# Reading an interface: a minibinder against SarR

The target is the staphylococcal accessory regulator SarR, a DNA-binding regulatory protein from Staphylococcus. The site is largely helical, with nonpolar and aromatic side chains alongside charged ones, and it includes residues near both ends of the chain.

Target sequence: MEKFAVKDMKELMVISYTSKYLQSTIKREYNLTYEELFILTFIHGSRRPSYNVKDIIRASEFKPYYITKALQKLKELGFLSKKRNEQDERTVIVEVSKPQYRKMDALFEKIEKLF

Starting minibinder, 77 residues: SPELARMARLAEELARELEELDDPHGSYFAFLLRLAFRRAERLKREGSPEAEEAIEQFHITYRVFRRFVEAFRRAHQ

Structure prediction before any mutation:
Amino acid sequence: MEKFAVKDMKELMVISYTSKYLQSTIKREYNLTYEELFILTFIHGSRRPSYNVKDIIRASEFKPYYITKALQKLKELGFLSKKRNEQDERTVIVEVSKPQYRKMDALFEKIEKLF
Amino acid sequence: SPELARMARLAEELARELEELDDPHGSYFAFLLRLAFRRAERLKREGSPEAEEAIEQFHITYRVFRRFVEAFRRAHQ
């Protein structure tokens, strides 16, 4: 089922341009890709202390490789940590501490000021 | 500006609705909507010749995302 209600070519062009412009600006200033931003907005909106990586992959509808790659970059940037589930070592858990959430909040605040 | 104040209320109301959807793209759309508002707000405050275009782009974005929310709710009743 189509969940995005675009009625005509003008609306399609404006949404496409707006998304591209905003994403290009963020990529230039912060070196964050679409997948990284998608994950950040998902985590920032959910506010949980931990996430099963499979749930992040399912939520995104991206192929697992792209999500795993983006998660690794976000870990390297200091926004989250990863660990294996102690009872099932095949399961990877993403953890986001209170300081990491504060760093994420600060990032979103700075991004809004770019525009 | 009364126009900017109204746009701010519209953006925040719809962004919260988007974030509350049981659809993983809602948070990302809410993020885009807020940024579209911030750009329009800045350009208008600066007196930029691009301000009216940015305002129009915000309203179009708002309208499309409002329809997304309504379509989502109708499909999940």

The binder meets SarR with its second and third helices. Each mutant is made from the running best, initially this starting design, and compared with it. Edits always refer to binder residues. All structures and binding changes here are computed predictions, unconfirmed by measurement.

## Helix 2 and the target's C-terminal end

Does the H25S/L35P/R67K mutant represent an improvement in binding to the target?

Result: No, a large regression is predicted. In the starting design, binder H25 rests against target F38, and binder L35 sits among target L22, I111, E112 and F115. On helix 3, binder R67 forms a salt bridge with target E11 and a hydrogen bond to the backbone of target A5. The mutant cannot be placed reliably on SarR, so its contacts are unknown. Proline is a plausible culprit because it lacks the backbone NH that a helix uses for hydrogen bonding, but the effects of the three edits cannot be separated.

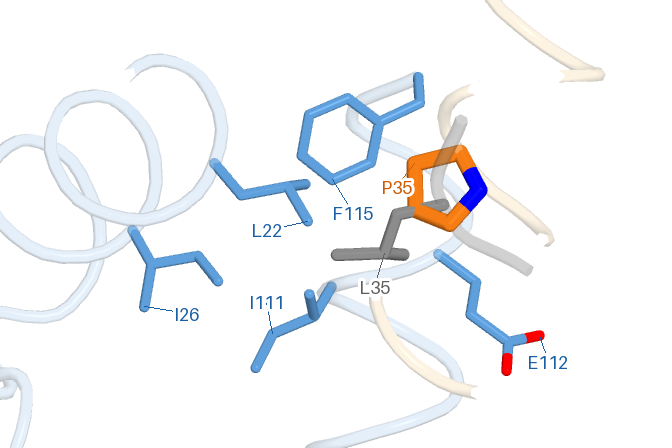
The L35P edit near target L22, I111, E112 and F115, with the old side chain gray, the new one orange and target residues blue. These views use one predicted model apiece and draw its polar contacts as dashes; the discussion ignores those that don't recur across predictions.

Does D23Y/L35M/I60N raise binding?

Result: It doesn't; it lowers predicted binding sharply, and no dependable bound arrangement emerges. Binder D23 lies in a loop with no lasting target contact, while binder I60 lies against target E11 and V14. Methionine keeps position 35 nonpolar, whereas asparagine puts a polar amide where isoleucine covered a valine. That mismatch may contribute, though any of the edits could be responsible.

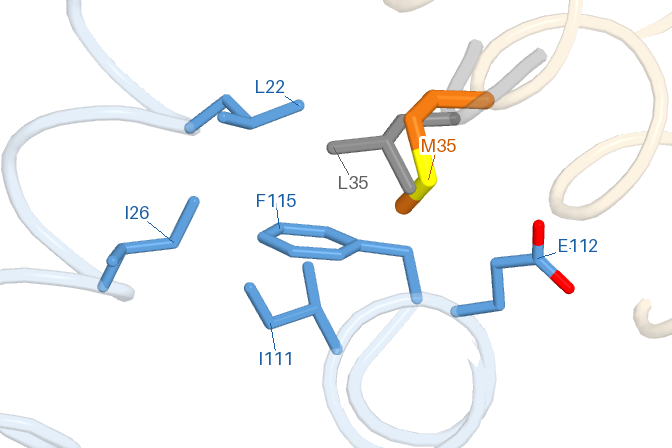
The L35M edit with target L22, I26, I111, E112 and F115.

If we swap in L35Y, does the binder hold onto the target any differently?

Result: Not really; the predicted hold is about the same, and leucine stays. Tyrosine keeps target L22 and F115 as neighbors but trades I111 and E112 for T18 and Y21. Elsewhere, binder Y28 gains a hydrogen bond to target S19, while binder F31 loses touch with target I26. The position appears to have room for a ring, with gains and losses roughly balancing.

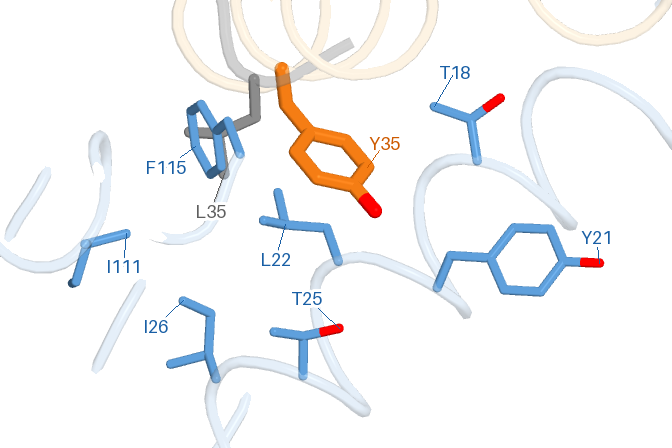
The L35Y edit among target T18, Y21, L22, I111 and F115.

## Helix 3 and the target's N-terminal segment

If the binder carried V64Y, would its binding to the target get stronger?

Result: No, it is predicted to weaken instead. Binder V64 nestles among target A5, V6, E11 and I15. Tyrosine reaches target F4 but gives up A5, and binder R67 also loses its packing against A5. Over on helix 2, the salt bridge from binder R38 to target E112 disappears. A bulky ring in a space suited to valine may shift the way the whole binder sits.

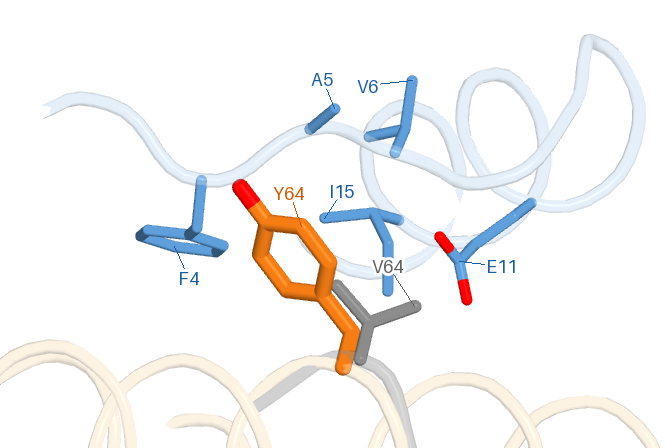
The V64Y edit with target F4, A5, V6, E11 and I15.

Would F72R hurt how this binder sticks to the target?

Result: No, no real effect is predicted. Position 72 lies toward the end of helix 3, where neither phenylalanine nor arginine makes a persistent contact with SarR. That probably explains why so drastic a change in chemistry matters so little. The edit is not kept.

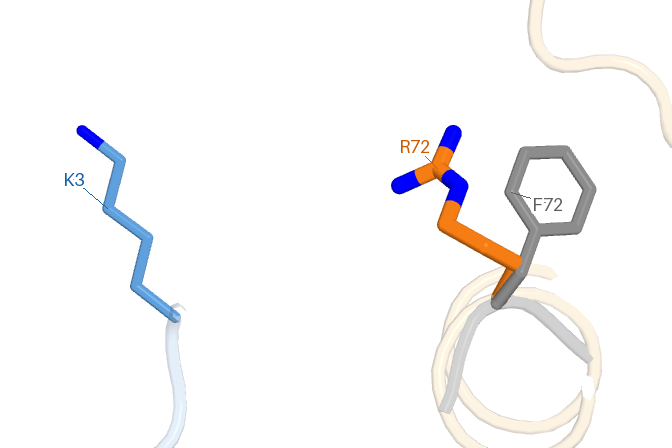
The F72R edit, shown with target K3.

Consider H76N for the binder. Is it worth it?

Result: Not for binding; essentially no change is expected. This is the binder's next-to-last residue, and it does not consistently engage the target as either histidine or asparagine. The starting design remains the running best.

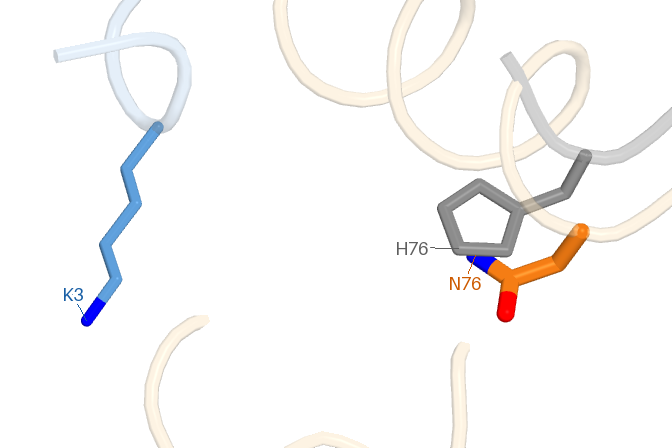
The H76N edit, shown with target K3.

Does the D23Y/Y28E/R67Y mutant represent an improvement in binding?

Result: No, the prediction is a large regression, with no trustworthy placement on the target. Binder Y28 had leaned against the rings of target Y34 and F38, and glutamate brings a negative charge to that aromatic patch. Tyrosine at binder position 67 cannot reproduce arginine's salt bridge with target E11. Both are reasonable explanations, but neither is tested apart from the other or from the loop edit D23Y.

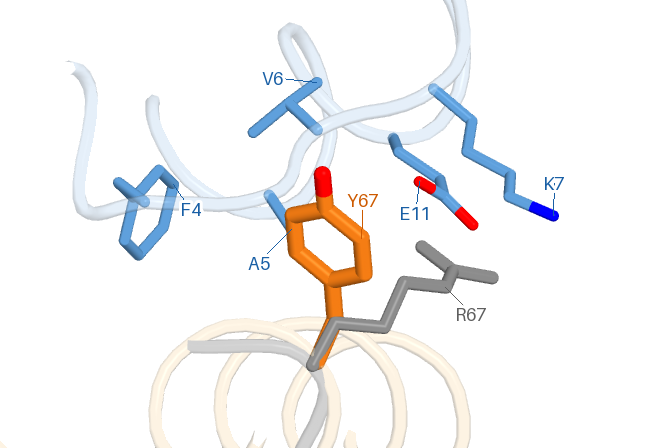
The R67Y edit near target A5, K7 and E11, with the mutant overlaid on the earlier design's pose.

Does F68K raise binding?

Result: It doesn't; predicted binding is flat. Binder F68 only grazes target A5. Lysine instead lies against target F4, and binder H25 picks up a contact with target S60. The phenylalanine seems to contribute little that lysine cannot replace, and the edit is not carried forward.

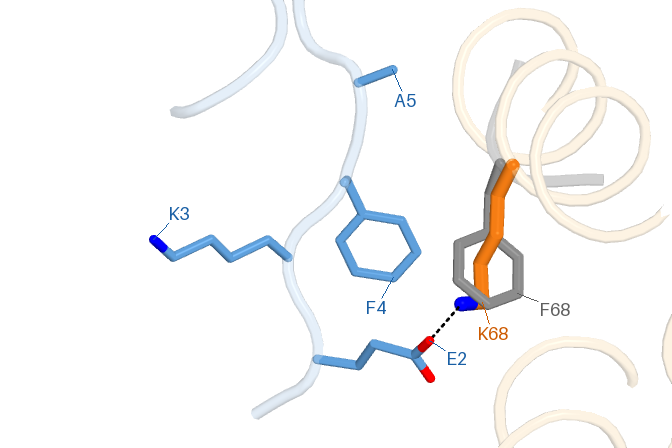
The F68K edit beside target E2, K3, F4 and A5.

## Aromatic side chains on helices 2 and 3

If we swap in Y28W, does the binder hold onto the target any differently?

Result: Not really; the modelled hold is much as before. Tryptophan retains tyrosine's contacts with target Y34 and F38 and extends to Q23, L37 and T41. Meanwhile, binder F31 loses its contact with target L37. The larger ring may partly be taking over surface that a neighbor already covered. Tyrosine stays.

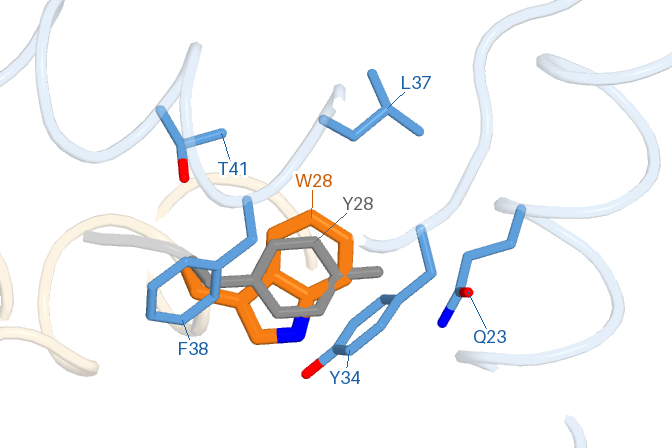
The Y28W edit with target Q23, Y34, L37, F38 and T41.

If the binder carried F68Y, would its binding get stronger?

Result: No, binding is predicted to stay about the same. Tyrosine brushes target A5 as lightly as phenylalanine does. Far from the edit, binder D22 gains a salt bridge with target R48 and binder H25 a hydrogen bond to the backbone of target S60, while binder S27 parts from target T41. New polar contacts do not guarantee a net gain, and the running best is unchanged.

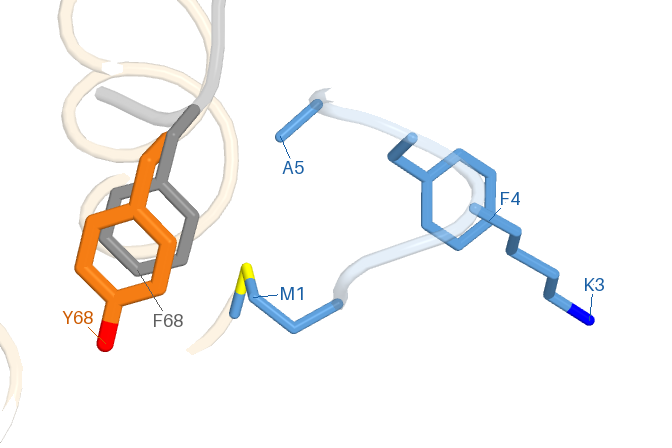
The F68Y edit beside target M1, K3, F4 and A5.

## Along helix 2

Would L32M hurt how this binder sticks to the target?

Result: No, it is actually predicted to help. Binder L32 only just reaches target S19 and L22, whereas methionine settles against both. Binder H25 also gains a contact with target E61. Methionine is longer than leucine and unbranched, so it probably closes a small gap while keeping the surface nonpolar. This mutant becomes the running best.

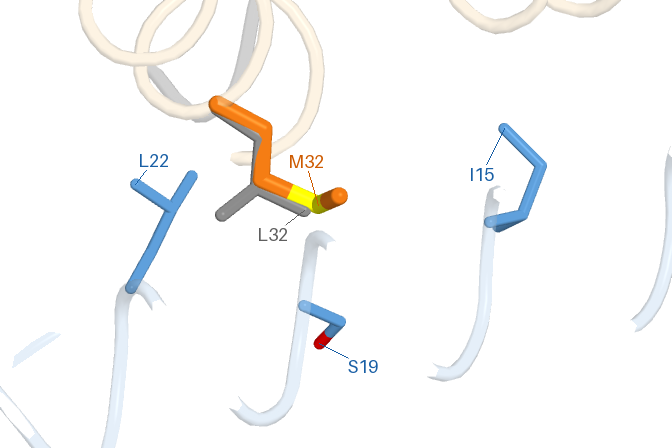
The L32M edit facing target I15, S19 and L22.

Consider M32N for the binder. Is it worth it?

Result: Probably not; binding is predicted to fall steeply. Asparagine still meets target L22 but no longer reaches S19. Binder Y28 also loses a hydrogen bond to target Q23 and a contact with target L37, and new contacts from binder V64 and F68 to target F4 do not compensate. Taken together, leucine, methionine and asparagine suggest that this position needs both reach and nonpolar character. Methionine stays.

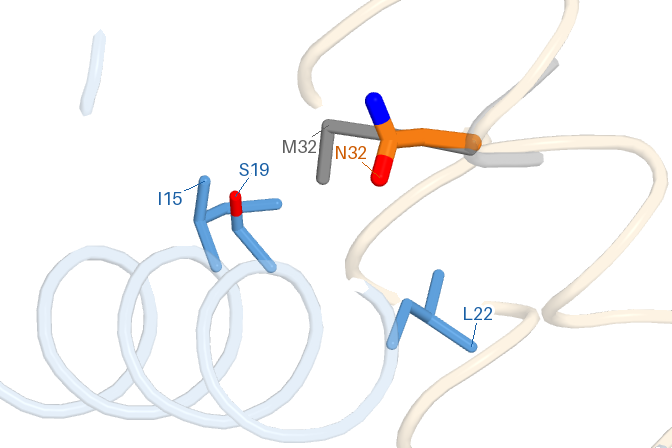
The M32N edit facing target I15, S19 and L22.

Does the E41R mutant represent an improvement in binding to the target?

Result: Yes, an improvement is predicted, and E41R joins L32M in the running best. Neither glutamate nor arginine here has a stable contact with SarR, so direct contacts do not explain the gain. Nearby, binder R38 exchanges its salt bridge with target E112 for packing and a hydrogen bond to that residue's backbone. Binder M32 gains target T18, while binder L35 loses target I111. The charge reversal may act through its neighbors or through longer-range electrostatics.

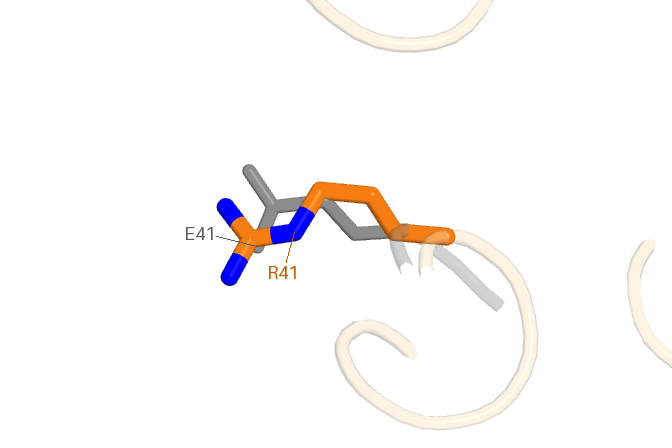
The E41R edit, with no target residue near enough to be drawn.

## Around the target's first helix

Does T61V/F68W/A71G raise binding?

Result: It does, according to the prediction, and all three edits enter the running best. Binder T61 touches target I15; valine, with a methyl in place of the hydroxyl, keeps that contact and adds target T18. Tryptophan at binder position 68 rests against target A5, which phenylalanine only skimmed. Binder position 71 has no sustained target contact before or after.

Farther away, binder D22 gains a hydrogen bond to target S46 and a salt bridge with target R48, and binder P24 meets target F38. Closer nonpolar packing along helix 3 is a plausible reason for the gain, but no single edit can take the credit.

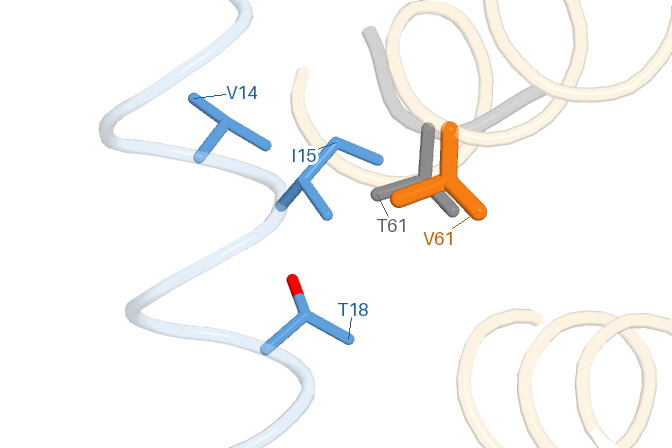
The T61V edit with target V14, I15 and T18.

If we swap in A36T, does the binder hold onto the target any differently?

Result: Not really; the computed hold is about the same. Alanine at this helix 2 position scarcely reaches target T18, and the larger threonine makes fuller contact. Binder H25 also gains a hydrogen bond to the backbone of target A59. Perhaps threonine's poorer fit to helical geometry offsets the extra packing. Alanine is retained.

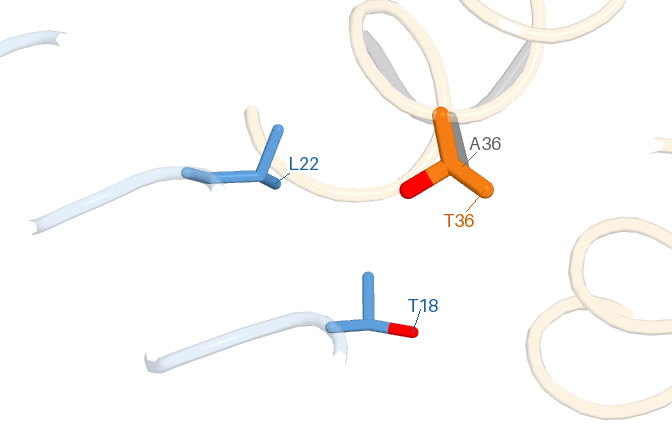
The A36T edit near target T18 and L22.

If the binder carried Y28H/Q57L/R63N, would its binding get stronger?

Result: No, it is expected to weaken instead. Histidine at binder position 28 keeps target Y34 and F38 and adds a hydrogen bond to target T41, but loses L37. Leucine at binder position 57 touches target V14 and Y17 just as glutamine did. Asparagine at binder position 63 gives up arginine's marginal contact with target E11. The smaller ring or the loss of positive charge near that glutamate could be responsible, but the combination leaves the cause open.

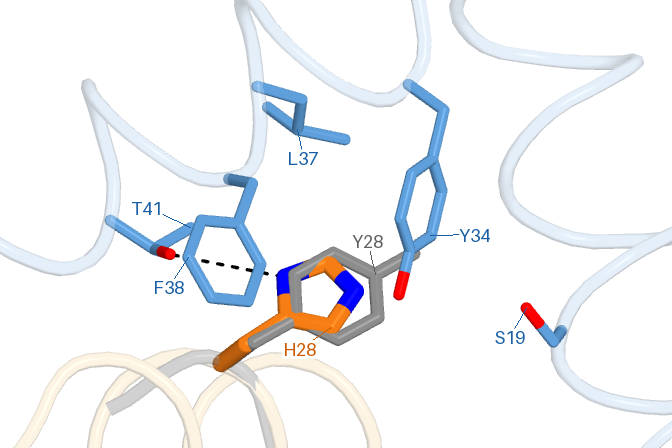
The Y28H edit with target Y34, L37, F38 and T41.

## Between target I26, T41 and F108

Would F31S hurt how this binder sticks to the target?

Result: Yes, it is predicted to hurt a great deal. Binder F31, on helix 2, fits among target I26, T41, F108 and I111. Serine makes only glancing contact with target L22 and T41. Binder M32 also loses target L22, and binder D22 loses its links to target S46 and R48. Removing the ring probably leaves a largely hydrophobic pocket unfilled and lets the helix shift.

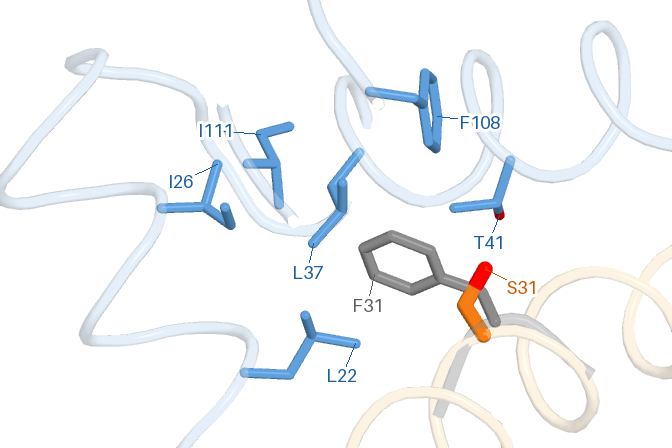
The F31S edit among target L22, I26, T41, F108 and I111.

Consider F31Y for the binder. Is it worth it?

Result: Probably not; binding is predicted to fall, though less than with serine. Tyrosine preserves the contacts with target I26, T41 and F108 but loses I111. Its ring presumably fills much of the pocket, while the added hydroxyl may be too bulky or too polar for these surroundings. Phenylalanine stays.

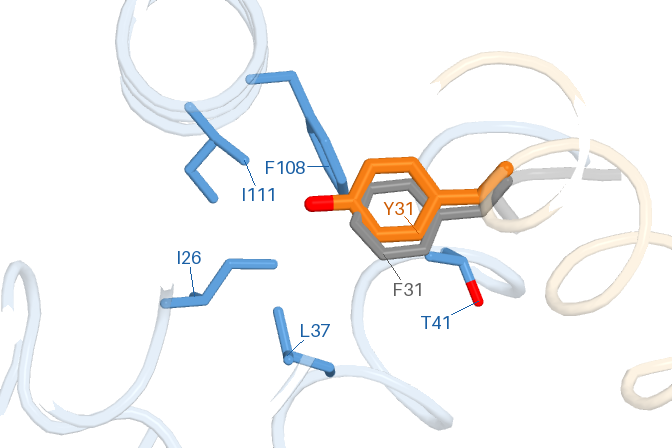
The F31Y edit among target I26, L37, T41, F108 and I111.

## The whole interface

The best design overall carries L32M/E41R/T61V/F68W/A71G and is predicted to bind far better than the starting design, with a confidently modelled interface.

Final sequence: SPELARMARLAEELARELEELDDPHGSYFAFMLRLAFRRARRLKREGSPEAEEAIEQFHIVYRVFRRWVEGFRRAHQ

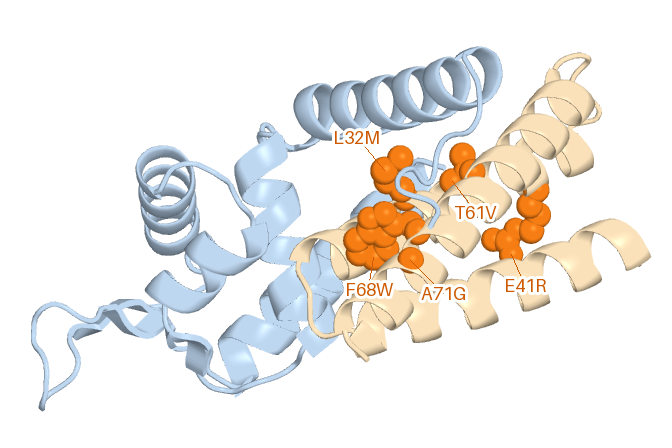
The final complex, with the target pale blue, the binder pale orange and side chains that differ from the start shown as orange spheres.

On helix 2, the predictions favor a well-fitted hydrophobic face. The clearest preferences are phenylalanine at binder position 31, in the pocket formed by target I26, T41, F108 and I111, and a long, flexible methionine at position 32, against target T18, S19 and L22. Binder position 28 accepts tyrosine or tryptophan beside target Y34 and F38, and position 35 accepts leucine or tyrosine beside target L22 and F115.

On helix 3, they favor compact nonpolar side chains against the target's first helix. Valine is preferred to tyrosine at binder position 64, while support for binder I60 and V61 comes only from combined edits. The same caution applies to binder W68 and G71. Around this core, the best model pairs binder D22, E56 and R67 with target R48, K10 and E11, respectively, although none of these salt bridges is tested alone. Arginine is favored over glutamate at binder position 41, apparently through an indirect effect.

The predictions argue against short polar side chains at binder positions 31 and 32, a hydroxyl on the ring at 31, and a bulky ring at 64. General chemistry also advises against proline within helix 2. Extra contacts alone often leave predicted binding unchanged, so the favored side chain is one whose size and polarity match the patch of SarR it faces.